The target is a polysaccharide deacetylase from Alphaproteobacteria.

Target sequence: MTYPAFTLDGYAETIRGLTDRGYRVTGFQDAVPTERHLILRHDIDQSIPRARRMAEREAAEGWCATYFVLLRTEMYNPWSRQATEDLRAMRQLGHEIGLHLDASCYADAEAMEHGAEAECRALENIIEAPVSLISFHRPAKSLLGGDRRIAGRLHTYMDRFTRDMGYSSDSRGAWRHGHPWQHEAVLQSRALQLLTHSVWWVGSEPQEPHQRLADVLDEHVERLDRDLAINNDVWSGRST

Starting binder sequence: VYIAIIIGLDYEDMYVELIRLKYEADSGGGSEEVREFLEELREYFRSSPNSEENETVIEVIEYLLSN

The two are predicted to dock like this:
């Protein structure tokens, strides 16, 4: 079997292959582990603009996904004007925005609980909507499975989303659990949490994961260069 | 047997798989095999170059082994 390429069209084809198998795209709150429900999850690790491009394609297909956003990252600032506009546009399309918590920023479970509450509140101000979901960027020793909420919110390591349904991911730019169409949960007609990262998919042509990251880095450098030029008379640009 | 697959995952994916493996062992009769696998995986990371990510993986494995 030939699988779709890592392009925006290939992403849509991958998801349609699941809906053609009887899967219904649902949110975290509505997914029933024993049903053919498909959670479309995205962790925004590098680029909110690329996440918006994927969100626009999903909306055009009639799908609502969940996008997890970092506050404690060096890769982007979710409260910047452009990022805020992008995240709110994604909400307007029907997608949910959750917190991507870097638990390694917190010394212990109590600190993580308070930090998660503060970060969720800040993200709620950014998107002007509730933040009801948490996923994890980096684990910490205090991170535990089970049914306990974090800061009163559902999170992606709860039993419901790990033990009780399937999980598949495109981390590092490849299908790490085999292709989703052949996933054990899909073959058993059970729910699937499908984690994808828009950085691997946003493009019209296949590219190696390294090249995808290099392009994102170039986009960030261009943004920073533009900001320097606007705000500092001494800056004459990087050569082009 | 599965160690080559697991060590090729991103840390987030690896944690999900470790949690799922533990749950399967707790619900079935394979808990000794899972414990042995977790010990082998812990040794792999202990013998790997130090990093904050590897130390955190070791801590998660140790948490799972203690249950």
């Amino acid at each position: 079997m030939t699988y779709p390429a890592f392009t925006l069209d290939g992403y849509a084809e991958t998801i349609r292959g699941l809906t053609d198998r009887g899967y219904r795209v649902t949110g975290f709150q509505d997914a029933v582990p024993t049903e053919r429900h498909l959670i479309l999850r995205h962790d925004i690790d590098q680029s909110i603009p690329r996440a918006r491009r994927m969100a626009e394609r999903e909306a055009a297909e009639g799908w609502c996904a969940t996008y997890f956003v970092l506050l404690r990252t060096e890769m982007y600032n979710p409260w910047s004007r452009q990022a805020t506009e992008d995240l709110r546009a994604m909400r307007q399309l029907g997608h949910e925005i959750g917190l991507h918590l870097d638990a390694s920023c917190y010394a212990d479970a109590e600190a993580m609980e308070h930090g998660a509450e503060a970060e969720c509140r800040a993200l709620e101000n950014i998107i002007e909507a509730p933040v009801s979901l948490i996923s994890f960027h980096r684990p910490a020793k205090s991170l535990l499975g089970g049914d306990r909420r974090i800061a009163g919110r559902l999170h992606t390591y709860m039993d419901r989303f790990t033990r009780d349904m399937g999980y598949s991911s495109d981390s590092r730019g490849a299908w790490r659990h085999g292709h989703p169409w052949q996933h054990e949960a899909v073959l058993q007609s059970r729910a699937l949490q499908l984690l994808t990262h828009s950085v691997w998919w946003v493009g019209s042509e296949p590219q190696e994961p390294h090249q995808r990251l290099a392009d994102v880095l170039d986009e960030h450098v261009e943004r920073l260069d533009r900001d320097l030029a606007i705000n500092n008379d001494v800056w004459s640009g990087r050569s082009t | 047997v599965y160690i080559a697959i697991i060590i090729g995952l991103d840390y987030e994916d690896m944690y999900v798989e470790l949690i799922r493996l533990k749950y399967e062992a707790d619900s079935g009769g394979g808990s000794e095999e899972v414990r042995e696998f977790l010990e082998e995986l812990r040794e792999y990371f202990r013998s790997s170059p130090n990093s904050e990510e590897n130390e955190t993986v070791i801590e998660v494995i140790e948490y799972l082994l203690s249950n």

The structures here are all modeled, so every effect on binding is a prediction rather than a measurement.

## Design 1

Q: In the starting binder, L9 touches target R172 and R176, Y15 rests on target P139 and Y157, E17 hydrogen-bonds to target H177, and R20 bonds to the target backbone at T162 and M165. What do L9H, Y15W, E17N and R20D do together?

A: Predicted affinity decreases, and the start remains the incumbent, the best design so far. The binder's placement is too uncertain to read new contacts or blame one mutation.

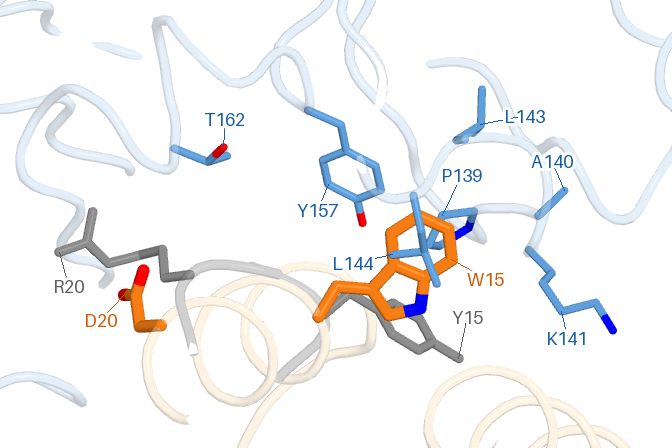
Y15W and R20D near target P139, Y157 and T162, with old side chains gray, new ones orange and target residues blue. These views use one predicted model apiece and draw its polar contacts as dashes; only those that persist from model to model count as bonds in the text.

## Design 2

Q: Binder Y15, V16 and I19 all lean on target Y157, while binder E53 forms a salt bridge with target R138. How do Y15K, V16M, I19F and E53L fare?

A: The incumbent stays, as predicted affinity decreases. No reliable pose emerges, though reshaping the nonpolar patch while removing a charge partner could plausibly unsettle binding.

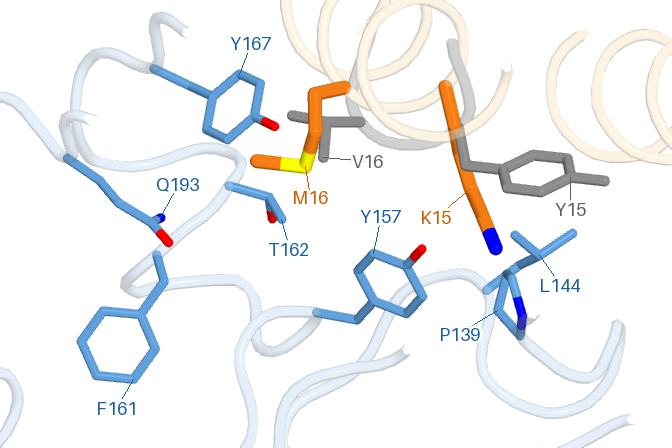
Y15K and V16M beside target P139, Y157 and Y167.

## Design 3

Q: Binder Y11 has no consistent contact with the target. What follows from Y11I?

A: Predicted affinity increases, making this the incumbent. I11 settles against target P139, and neighboring binder D10 gains a backbone hydrogen bond to target S171 and a salt bridge with target R172. A compact hydrophobic side chain probably fits the proline ring better.

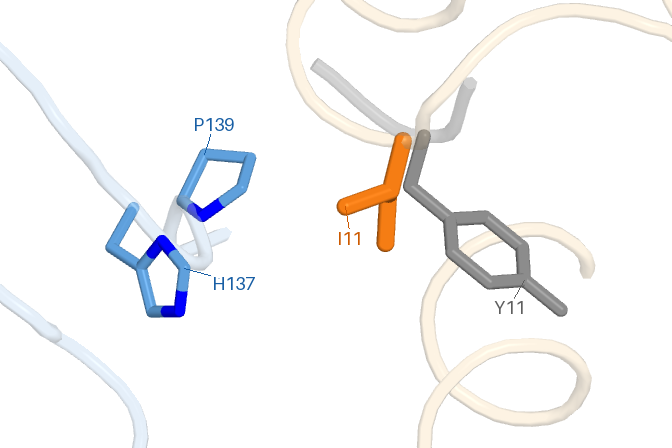
Y11I with target H137 and P139.

## Design 4

Q: Binder V60 lies against target K141 and L144. What does V60I, one carbon larger, change?

A: Predicted affinity holds roughly level, so the mutation is not kept. I60 touches the same residues, while binder Y15 trades a backbone hydrogen bond at target K141 for one at L144.

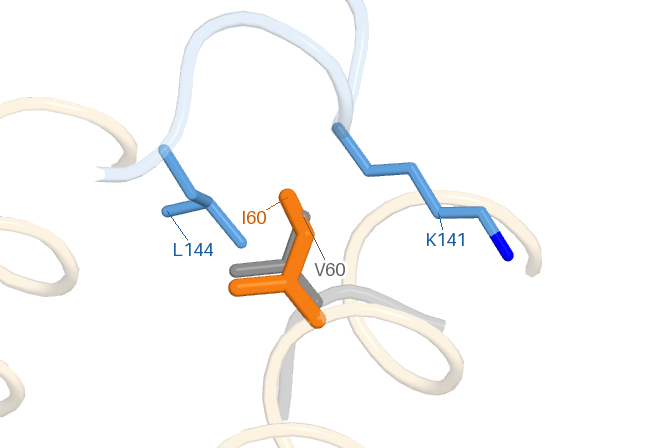
V60I with target K141 and L144.

## Design 5

Q: Binder G8 bonds to target R176 through the backbone, I19 touches target L144, Y157 and T162, Y23 rests on target R163, and E59 grazes target K141. What comes of G8A, I19L, Y23R and E59D?

A: Predicted affinity increases, and all four are carried forward. R23 forms a salt bridge with target D159, hydrogen-bonds to target T162 and still lies along target R163. L19 retains target L144 and Y157, A8 and D59 make only glancing contact, and binder R20 loses its backbone bonds. The new charge pair is a plausible contributor, but it is not tested alone.

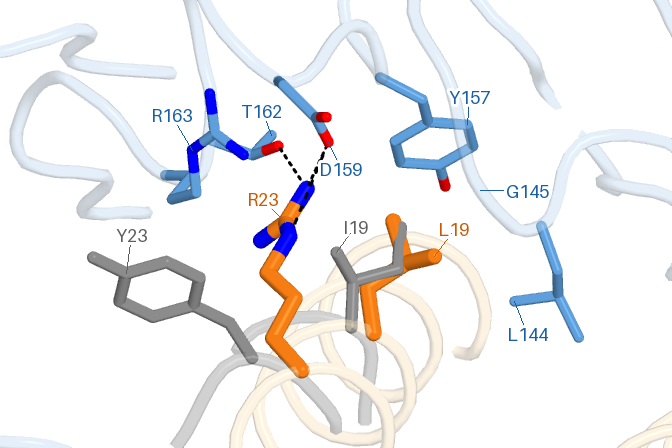
Y23R and I19L among target L144, Y157, D159, T162 and R163.

## Design 6

Q: Binder R23 engages target D159, T162 and R163. How does R23K, with the same charge, compare?

A: With lysine, predicted affinity decreases, so arginine stays. K23 keeps the salt bridge to target D159 but loses the hydrogen bond and packing, and sits near positive target R163. Arginine's broad, flat guanidinium group apparently supplies more than charge.

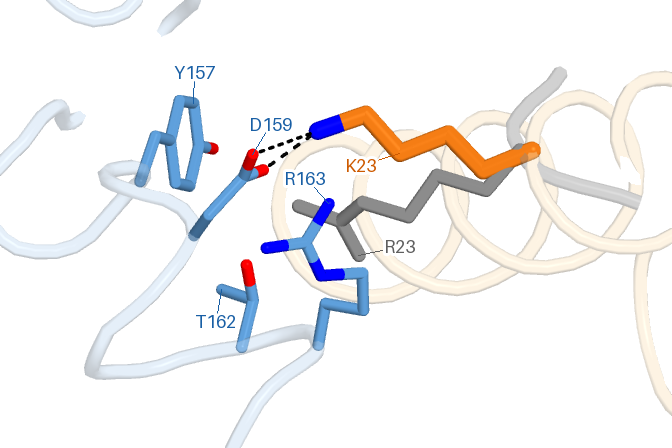
R23K with target D159, T162 and R163.

## Design 7

Q: Binder A8 skims the target around R172, D10 bonds to target S171 and R172, R23 pairs with target D159, and E53 now lacks a stable partner. What about A8L, D10H, R23E and E53L?

A: Predicted affinity decreases sharply, and the set is dropped. Without a trustworthy pose, the cause is uncertain, but the mutations remove salt-bridging side chains and would place an acid beside target D159.

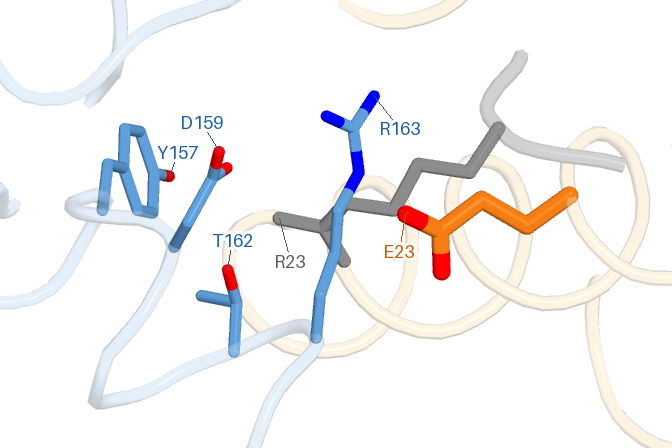
R23E near target D159, T162 and R163.

## Design 8

Q: Binder E52 makes no lasting target contact. What is the effect of E52I?

A: Predicted affinity is essentially unchanged, and the incumbent stands. I52 rests on target R138, and binder E53 forms a salt bridge with that arginine. These added contacts do not explain the flat result.

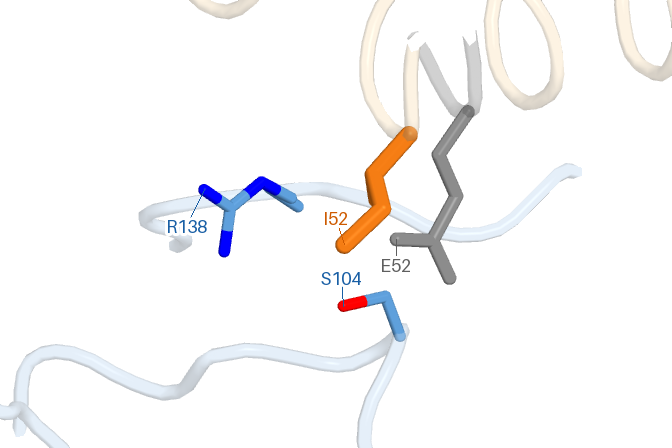
E52I with target S104 and R138.

## Design 9

Q: Binder E17 only brushes target H177. What happens when E17Q removes its charge?

A: Predicted affinity decreases, so E17 remains. Q17 packs against target H177, but binder D13 loses hydrogen bonds to target Y167 and S169, and binder D10 loses its salt bridge with target R172. The local gain seems to cost a more valuable polar network.

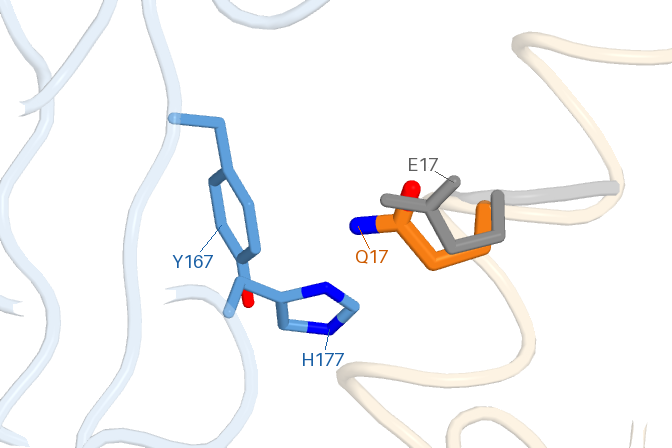
E17Q with target Y167 and H177.

## Design 10

Q: Binder E53 has no regular partner, and V60 touches target K141 and L144. How does the pair E53D and V60I do?

A: Both join the incumbent, because predicted affinity increases. D53 forms a salt bridge with target R138, while I60 rests on target K141. V60I alone was neutral in an earlier background, which suggests that the shorter acid, or the combination, matters.

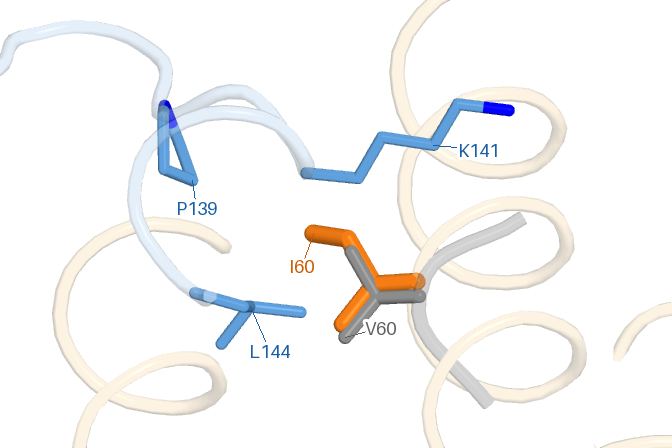
V60I with target P139, K141 and L144.

## Design 11

Q: Binder D10 bonds to target S171 and R172, V16 sits on target Y157, T162 and Y167, L19 grazes target L144, and Y63 covers target K141 and L144. What results from D10Q, V16L, L19H and Y63W?

A: Predicted affinity decreases, and none is kept. Q10 reaches target H197, L16 and H19 touch target L144, and W63 shifts from target L144 to S142. However, the salt bridges from binder positions 10 and 23 disappear, which may outweigh the new contacts.

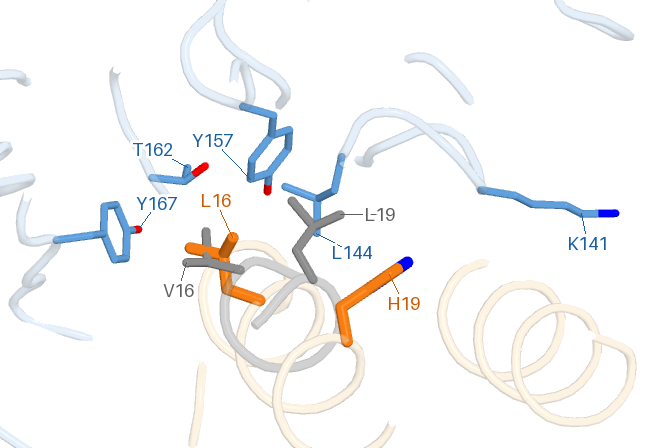
V16L and L19H near target L144, Y157, T162 and Y167.

## Design 12

Q: Binder T56 is in faint contact with target P139. What does swapping its hydroxyl for a methyl, T56V, do?

A: Predicted affinity increases, and V56 is adopted. It only skims target S104 and P139, but binder E52 gains a salt bridge with target R138, and binder D10 bonds to the backbone of target R172. The benefit may be indirect, through how the helix sits.

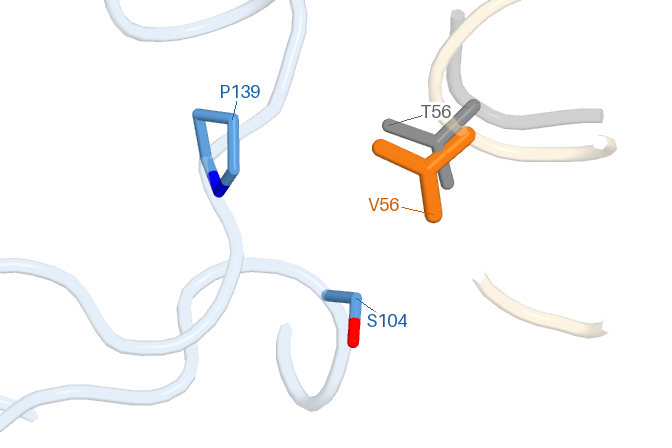
T56V with target S104 and P139.

## Design 13

Q: Binder Y15 lies among target P139, L143, L144 and Y157. How does Y15G affect binding?

A: Predicted affinity decreases steeply, so the incumbent keeps its tyrosine. G15 scarcely reaches the target, and binder R23 loses its hydrogen bond to target T162. In this background, removing the ring probably leaves a gap that nothing compensates for.

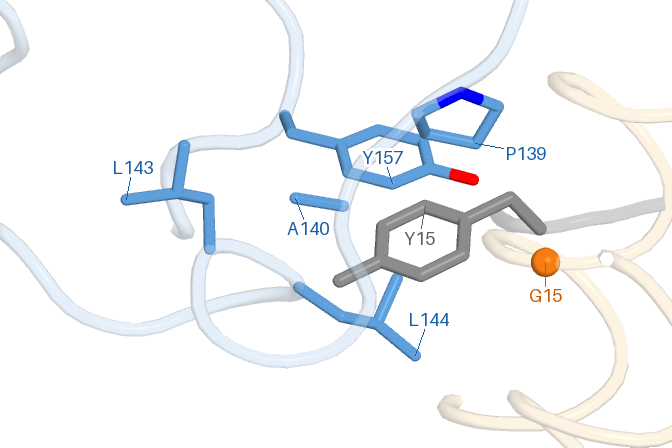
Y15G with target P139, L143, L144 and Y157.

## Design 14

Q: Binder V1, at the chain's tip, has no persistent target contact. What does V1M bring?

A: Predicted affinity stays about the same, and V1 is retained. M1 finds no regular partner either, consistent with a position outside the interface.

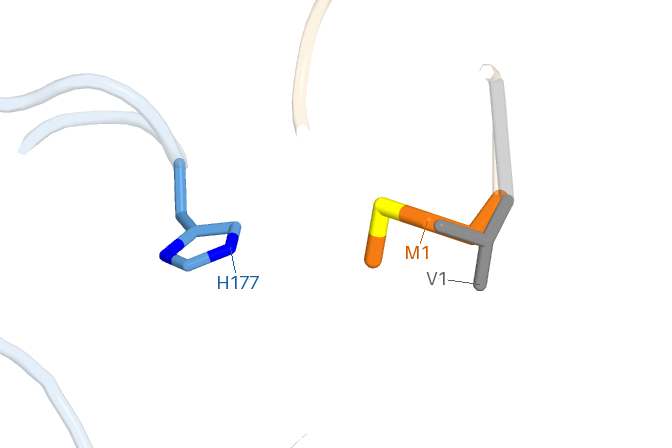
V1M with target H177.

## Design 15

Q: Binder I5 touches target H177, S51 has no partner, E52 pairs with target R138 but lies near acidic target D102, and L64 rests on target L144. Where do I5Q, S51T, E52I and L64I lead?

A: Predicted affinity increases, giving a new incumbent. I52 packs against target R138 without the nearby repulsion, and I64 keeps target L144. Q5 and T51 make no stable contacts, while binder I7 gains a backbone bond to target R172. Relieving repulsion may help, though E52I alone was neutral earlier.

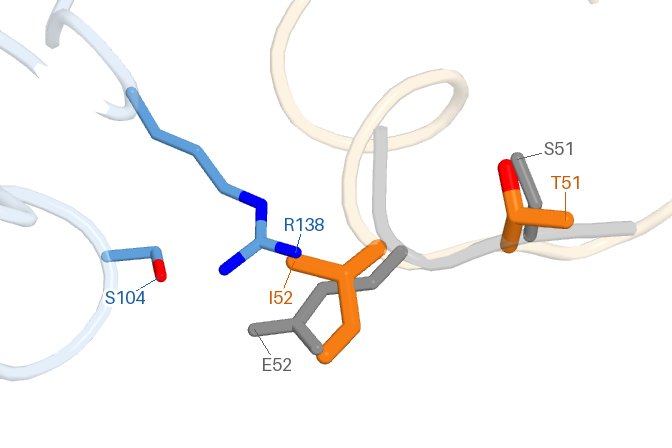
E52I and S51T near target S104 and R138.

## Design 16

Q: Binder E12 sits near target D43, D45 and H197, Y15 packs among target P139, L143, L144 and Y157, and R20 and A25 lack steady partners. What do E12K, Y15G, R20H and A25L produce?

A: Predicted affinity increases, and the whole set is carried forward. K12 forms salt bridges with target D43 and D45 and hydrogen-bonds to target H100 and H197. G15 and H20 make only slight contact, and L25 has no partner. Turning repulsion into attraction at position 12 probably offsets the missing ring, which was costly on its own, although no design isolates E12K.

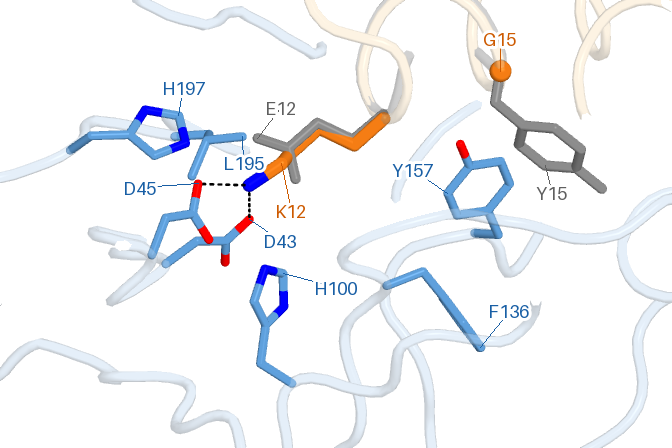
E12K and Y15G near target D43, D45, H100, Y157 and H197.

## Design 17

Q: Binder Q5 brushes target H177, L19 touches target L144, D53 pairs with target R138, and Y63 covers target K141 and L144. What is the outcome of Q5I, L19K, D53E and Y63R?

A: Predicted affinity decreases greatly, and the incumbent stands. The pose is too uncertain to interpret, but new positive charges beside greasy target L144 and positive target K141 are plausible liabilities.

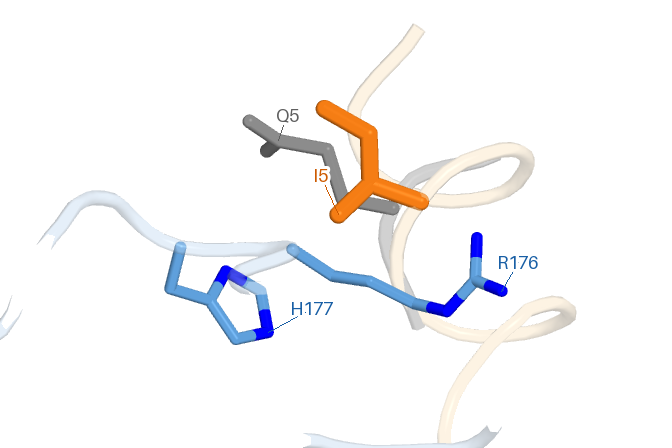
Q5I, overlaid on the incumbent's pose, with target R176 and H177.

## What the predictions favor

Design 16 is the best overall, with a confidently modeled interface and far higher predicted affinity than the start.

Final binder sequence: VYIAQIIALDIKDMGVELLHLKRELDSGGGSEEVREFLEELREYFRSSPNTIDNEVVIDIIEYILSN

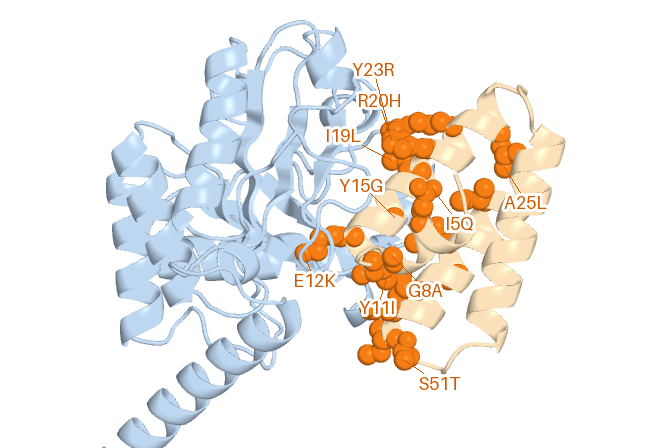
The whole final complex, with the target pale blue, the binder pale orange and side chains that differ from the start as orange spheres.

The predictions favor matched charges: binder K12 at target D43 and D45, binder D53 at target R138, and binder D59 at target K141. Binder position 23 prefers arginine to lysine for engaging target D159, T162 and R163. Binder D13 hydrogen-bonds to target Y167, S169 and S171, while binder residues 7, 8 and 10 make backbone bonds around target R172.

Nonpolar side chains supply the packing: binder I11 on target P139, binder V16 on target Y157 and Y167, binder I52 on target R138, and binder L19, I60, Y63 and I64 around target L144. Valine is also preferred to threonine at binder position 56.

The models argue against replacing binder E17 with glutamine or removing the Y15 ring without compensating changes. Less certainly, since the evidence comes from combined mutations, they disfavor acids facing target D43, D45 or D159 and positive charges around target K141 and L144.